# Shaping a minibinder for an Actinoplanes ankyrin

Our target is ankyrin from Actinoplanes.

Target sequence: MSRYEIHLTVSAGASDDRLRSWATSHGVKYTRILLDRGDHASQPMLSWLSDGTPASAEADARRTAATLGADGFPVTRLKVEAAAAQAGIHPGLYFEHHVKLLLPAGTDLQVVREVAVRHDAHLSRNARRLRADGVQERFVTQRCRQVGLPAAKSRLSALVDALTGAGWEIAEVEEEWVLIDDNPGLDAGWFV

Starting binder sequence: SKEKLKKMIEELKRMLKEMREAAKNPDTTEEELEKMSFEFGAKLYFFLLVSDKNNPEDSEARREIQAAKFSVQAKVEAHVEAEAQ

Folding the sequences together gives this model.
């Protein structure tokens, strides 16, 4: 029995207040993700943890998506993720790495974006957090397809080396394995 | 292109069938299964990009392939566990 993280993306036109209230009422986390670029830059998301099997996590996700749809929130993407260490030889889709950067005020974000793109990664459009000293917390998200865990770790190391070599501080690294993603096209323009 | 999508579905099903048969063969190595899994994942990813999750026929194919994928995953796990014995 393992722990899975479920993400449902809702139509970008959904009312922020209504969706936040829905999430609170149903005990799930609400986040609105703004992507740096691409065809679908604004992605309101609901997230929660589901313990069990891949099949039970999918069932949990689909049940919640149906309830969301019935309540007037069309779901555009369903993702099921696990920690990268849980990856085996099973048919997954891709690895996803989240690298939290601490960027000083005045950092040229275009340079950060260029480094990220060279490593099949994208810089978040908005800071996760803006600290009182002007430091921005931003995620760089790397996607690794058609590789196993050792190769995914190697690509992550290359990204980390490039970011630290450019002088940027890394506060956190998250390594995830995506088992289900029913609409990867929402990332169109990101992973050419 | 309906013909292109049909061919993709047939290929994905064929790959899953091959993986299922490979998992039955005690001589199949973990590396061979891993390679098959990566190739399947690549084809599945592309199919998800080009198919329409809101089209009834495409949606049915997606659900079918996903269920078969989890069934094959269970057999691959059993194969790996048996070899560890």
């Amino acid at each position: 029995m393992s722990r899975y993280e479920i993400h449902l993306t809702v139509s970008a036109g959904a009312s922020d207040d209504r969706l936040r209230s829905w999430a609170t009422s149903h005990g799930v986390k609400y986040t609105r993700i703004l992507l740096d670029r691409g065809d679908h830059a604004s992605q309101p998301m609901l997230s929660w943890l589901s313990d069990g099997t891949p099949a039970s996590a999918e069932a949990d996700a689909r049940r919640t998506a149906a309830t969301l749809g019935a309540d007037g929130f069309p779901v555009t993407r369903l993702k099921v993720e696990a920690a990268a260490a849980q990856a085996g030889i099973h048919p997954g889709l891709y690895f996803e790495h989240h690298v939290k950067l601490l960027l000083p005020a005045g950092t040229d974000l275009q340079v950060v974006r260029e480094v990220a793109v060279r490593h099949d990664a994208h810089l978040s459009r908005n800071a996760r957090r803006l600290r009182a000293d002007g430091v921005q917390e931003r995620f760089v998200t790397q996607r690794c397809r058609q590789v196993g865990l050792p190769a995914a770790k190697s690509r992550l190391s290359a990204l980390v080396d490039a970011l630290t070599g450019a002088g940027w501080e890394i506060a956190e690294v998250e390594e995830e394995w995506v088992l289900i993603d029913d609409n990867p096209g929402l990332d169109a323009g990101w992973f050419v | 292109s309906k013909e292109k999508l049909k061919k993709m579905i047939e290929e994905l099903k064929r790959m899953l069938k091959e993986m299922r048969e490979a998992a039955k063969n005690p001589d199949t190595t973990e590396e061979e299964l891993e390679k098959m899994s990566f190739e399947f994942g690549a084809k599945l990813y592309f199919f998800l990009l080009v198919s329409d999750k809101n089209n009834p026929e495409d949606s049915e194919a997606r659900r079918e392939i996903q269920a078969a994928k989890f069934s094959v995953q269970a057999k691959v796990e059993a194969h790996v566990e048996a070899e560890a014995q």

Every structure here is computed, and every outcome is inferred from those models rather than measured.

## Helix 2 and its neighbors on helix 3

We begin with three binder swaps, p.Glu30Leu, p.Phe38Ile and p.Lys69Met, and get a large predicted gain. On helix 2, Leu30 only grazes target Ile89, where glutamate rested, while Ile38 inherits phenylalanine's contacts with target Gln146, Val147 and Gly148. On helix 3, Met69 stays against target Pro91 but gives up lysine's hydrogen bonds. These contacts don't explain the gain, and no single swap can claim it. This variant becomes our working design.

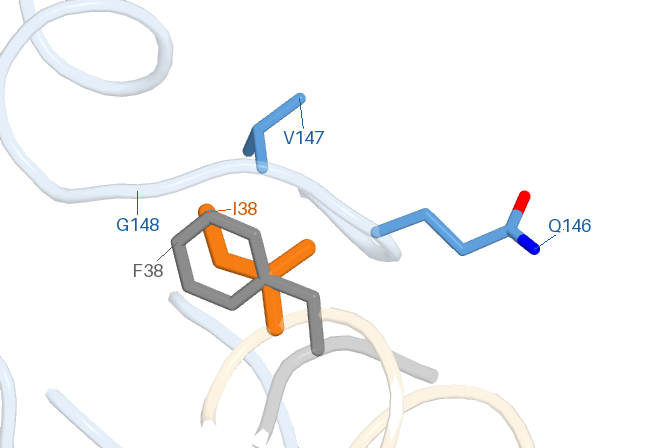
Here is p.Phe38Ile beside target Gln146, Val147 and Gly148, with the old side chain gray, the new one orange and target residues blue. Here and below, any dashes link polar atoms that lie close in one sampled model; only those that persist from model to model count as bonds in the text.

Next, p.Ile38Glu with p.Phe70Leu brings a large predicted loss. The binder can no longer be placed reliably. Charge may suit position 38 poorly, or leucine may fail to cover target Pro54, Ala55, Glu58 and Ile180 as the ring did. We keep neither swap.

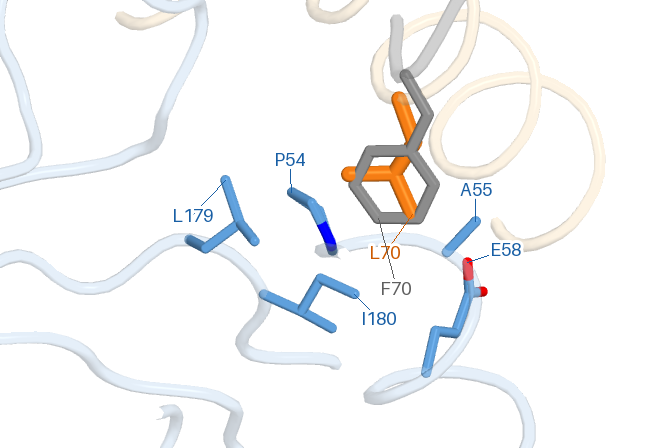
The swap p.Phe70Leu appears with target Pro54, Ala55, Glu58 and Ile180.

With p.Leu48Arg alone, the predicted loss is large. Leucine on helix 2 lies against target Leu93 and Pro184; arginine keeps only Pro184. A charged group probably fits badly on this greasy patch, so leucine stays.

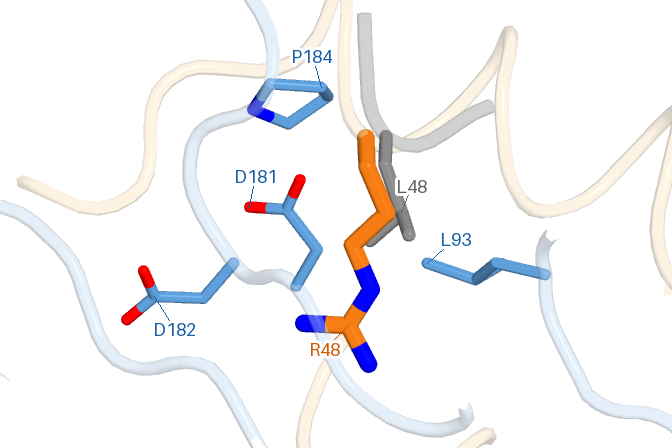
We see p.Leu48Arg near target Leu93 and Pro184.

Combining p.Leu30Tyr, p.Tyr45Lys and p.Met69Gln gives a large predicted loss, and we drop all three. The model offers no trustworthy placement. Removing the Tyr45 ring from target Tyr94, Arg145 and Pro184 is a plausible cause, though we cannot separate the swaps.

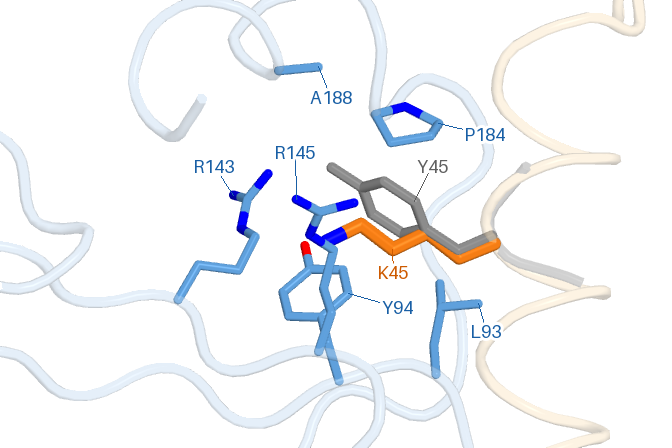
Laid onto the earlier design's pose, p.Tyr45Lys appears beside target Tyr94, Arg145 and Pro184.

## Along the face of helix 2

Now take p.Ile38Arg: a predicted loss. Isoleucine spans target Gln146 through Gly148, whereas arginine touches only Val147. Together with the glutamate variant, this suggests that the position dislikes either charge. Isoleucine remains.

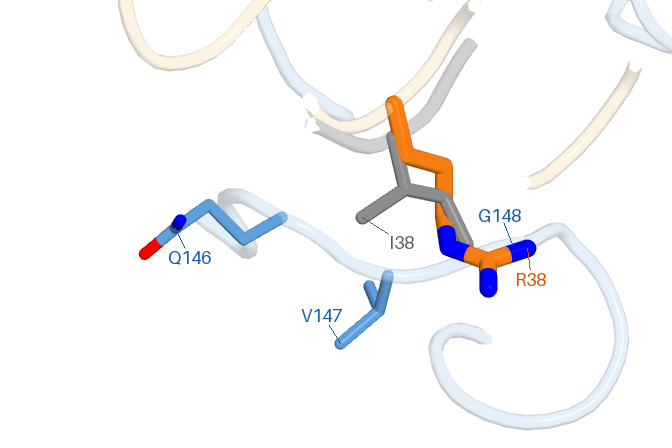
Target Gln146, Val147 and Gly148 accompany p.Ile38Arg.

One helical turn along, p.Ala42Leu produces a predicted loss. Both side chains meet target Gln146, so the added bulk finds no new partner and may simply crowd the interface. We set it aside.

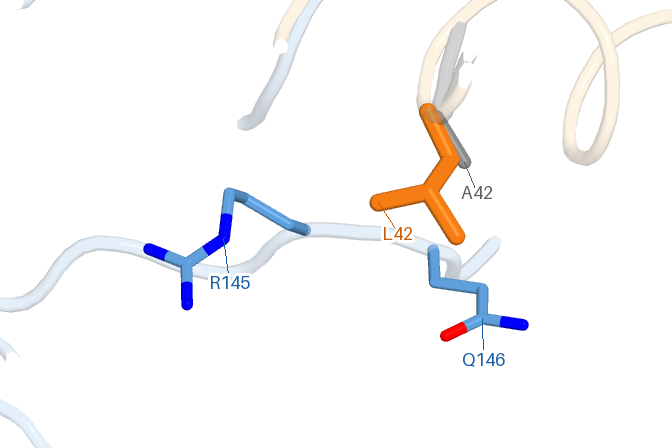
This view shows p.Ala42Leu with target Arg145 and Gln146.

The variant carrying p.Met19Ile, p.Leu49Phe and p.Val72Leu comes out as a predicted loss. Phe49 reaches beyond target Pro184 to Gly185 and Ala188, but Ile19, on helix 1, loses methionine's contact with target Pro91. Position 72 has no consistent partner before or after. Broader contact in one place doesn't rescue the combination, and we leave it behind.

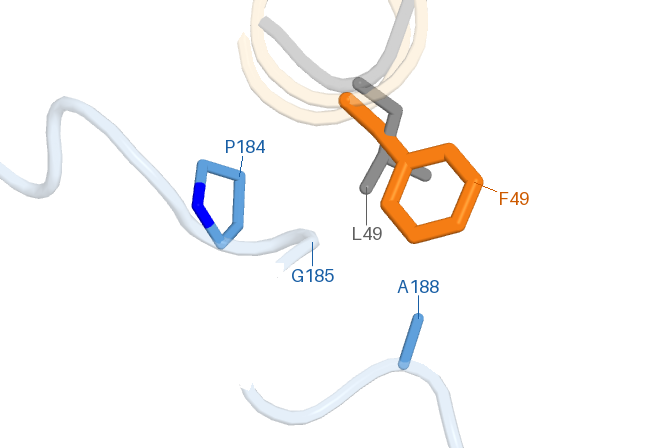
Here p.Leu49Phe is drawn with target Pro184, Gly185 and Ala188.

Pairing p.Gly41Ser with p.Ala42Gly yields a predicted gain. Where Gly41 only brushed target Gly92 and Leu93, serine hydrogen-bonds to their backbone. Gly42 nearly lets go of target Gln146, and binder Met19, Leu33 and Phe40 lose contacts with target Ile89 or Pro91. The small hydroxyl, the extra room beside it, or both may help. Both swaps enter the working design.

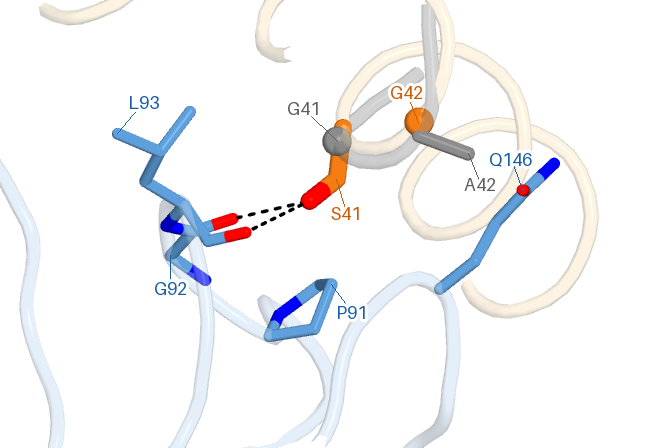
The pair p.Gly41Ser and p.Ala42Gly appears with target Gly92, Leu93 and Gln146.

For p.Leu30Ile, p.Ile38Met and p.Gln66Arg together, the prediction is essentially unchanged. Ile30 settles against target Ile89, while Met38 loses target Gly148. Arg66 forms a salt bridge with target Glu58, but sits near the binder's own positive Arg62, and binder Phe70 loses its Glu58 contact. These effects may cancel, and the working design stands.

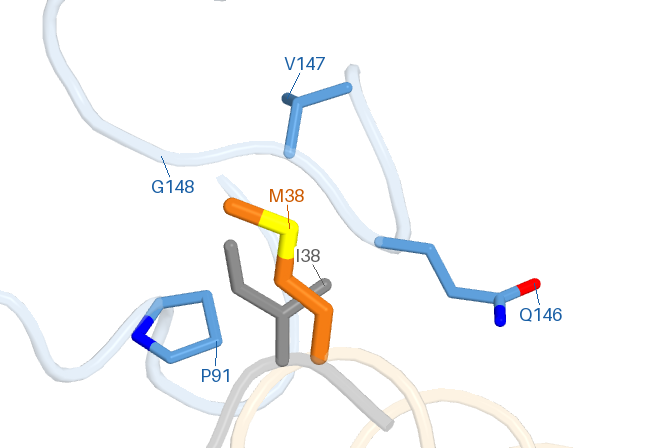
We see p.Ile38Met beside target Gln146, Val147 and Gly148.

## The binder's loop and its flanking helices

Making p.Lys53Ile and p.Met69Phe leads to a predicted loss. In the loop, isoleucine keeps target Asn183 but forfeits lysine's contact with Thr76 and its salt bridge to Asp182. Phe69 engages target His90 and Gly92 more than methionine did. The missing charge pair may outweigh that, though neither swap is tested alone. Neither is kept.

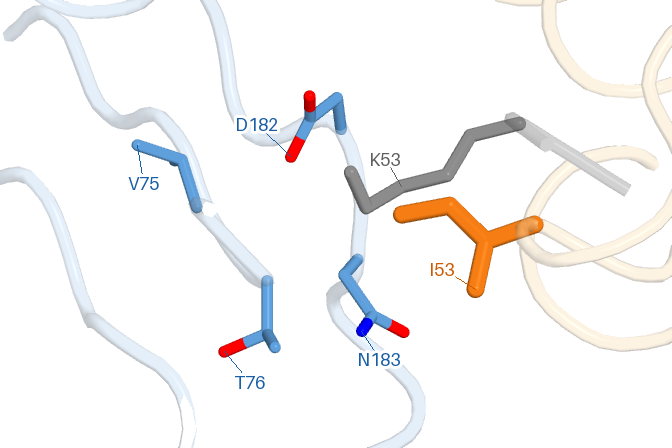
The swap p.Lys53Ile is shown with target Thr76, Asp182 and Asn183.

Try p.Lys53Gln, p.Phe70Lys and p.Gln73Ser, and we get a large predicted loss. The salt bridge to target Asp182 disappears again. Lys70 abandons the ring's target patch and puts positive charge near binder Arg62, while the shorter Ser73 loses glutamine's hydrogen bond to target His90. Any of these could matter, and we discard the variant.

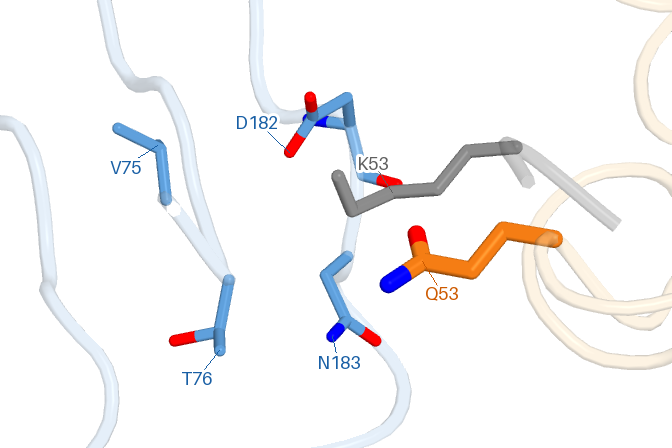
Target Thr76, Asp182 and Asn183 are drawn around p.Lys53Gln.

The swap p.Phe46Trp leaves predicted binding about level. Neither ring holds a lasting target contact from this helix 2 position, which probably explains the indifference. We retain phenylalanine.

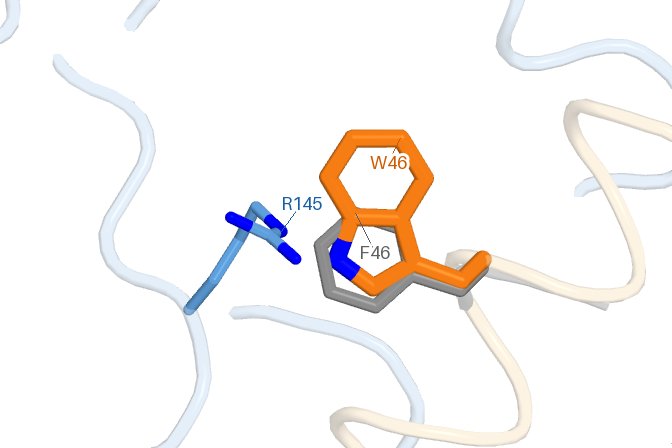
Here is p.Phe46Trp with target Arg145.

## Around the target's Ile89 to Pro91 loop

On helix 3, p.Gln73His delivers a predicted gain. Glutamine touched and hydrogen-bonded to target His90. Histidine lies against target His90, Pro91 and Trp177 and hydrogen-bonds to the Pro91 backbone. A polar ring can pack and bond at once, which may be its advantage. Binder Met19 and Leu33 also regain their contacts, although Ser41 loses its bond to target Gly92. We carry His73 forward.

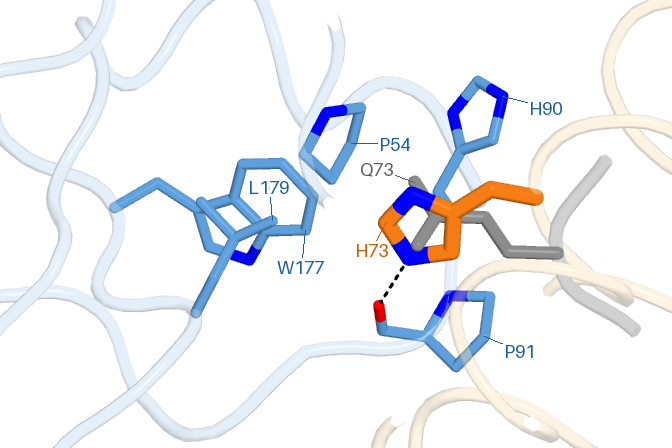
This view shows p.Gln73His with target His90, Pro91 and Trp177.

Together, p.Ile38Arg, p.Gly42Ala and p.His73Phe cause a large predicted loss. Arg38 again loses target Gly148, and Ala42 returns to target Gln146. Phe73, whose ring lacks hydrogen-bonding nitrogens, keeps only target His90. Since arginine was already unfavorable alone, we cannot pin this on phenylalanine. The working design stays as it is.

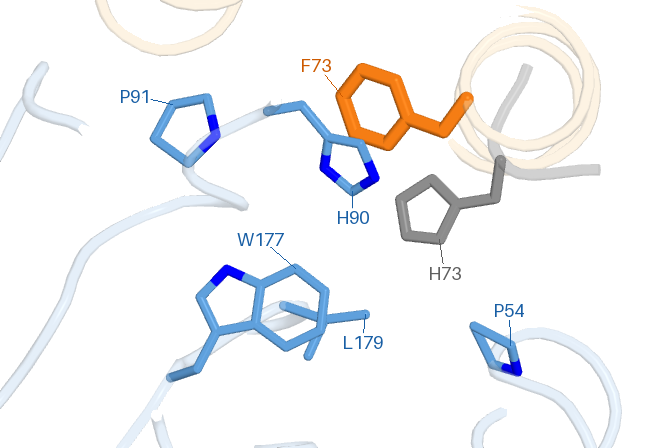
We see p.His73Phe near target His90, Pro91 and Trp177.

Back on helix 2, p.Leu33Tyr registers a predicted loss. Either side chain meets target Ile89, but binder Met19 and Phe40 now lose target Pro91, and Ser41 no longer rests on target Leu93. The larger ring may shift the neighboring fit, and we keep leucine.

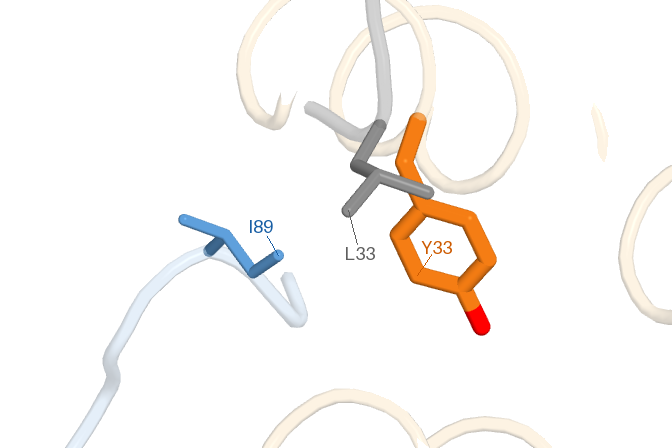
The swap p.Leu33Tyr appears beside target Ile89.

## The whole interface

Our best design carries p.Glu30Leu, p.Phe38Ile, p.Gly41Ser, p.Ala42Gly, p.Lys69Met and p.Gln73His. It shows a large predicted gain over the start, with a confidently modelled interface.

Final binder sequence: SKEKLKKMIEELKRMLKEMREAAKNPDTTLEELEKMSIEFSGKLYFFLLVSDKNNPEDSEARREIQAAMFSVHAKVEAHVEAEAQ

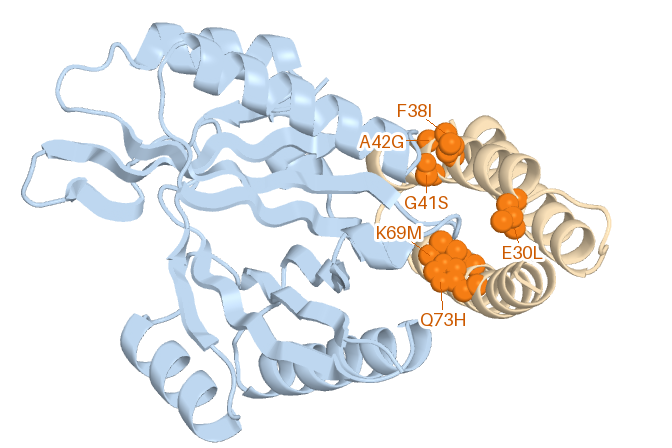
The final complex shows the target in pale blue and the binder in pale orange, with side chains that differ from the start as orange spheres.

So what does this target want? The predictions favor mostly nonpolar cover for its Ile89 and Pro91, including binder Leu33 and Met69, with a hydrogen-bonding ring, histidine, at 73. Along helix 2, they favor a hydrophobe such as isoleucine at 38, the small serine and glycine pair at 41 and 42, and leucine at 48 against target Leu93 and Pro184.

More tentatively, because the evidence comes from combined swaps, they favor aromatic rings at binder positions 45 and 70, and a positive charge at 53 facing target Asp182. They argue against charge at binder positions 38 and 48, and against extra bulk at 33 and 42.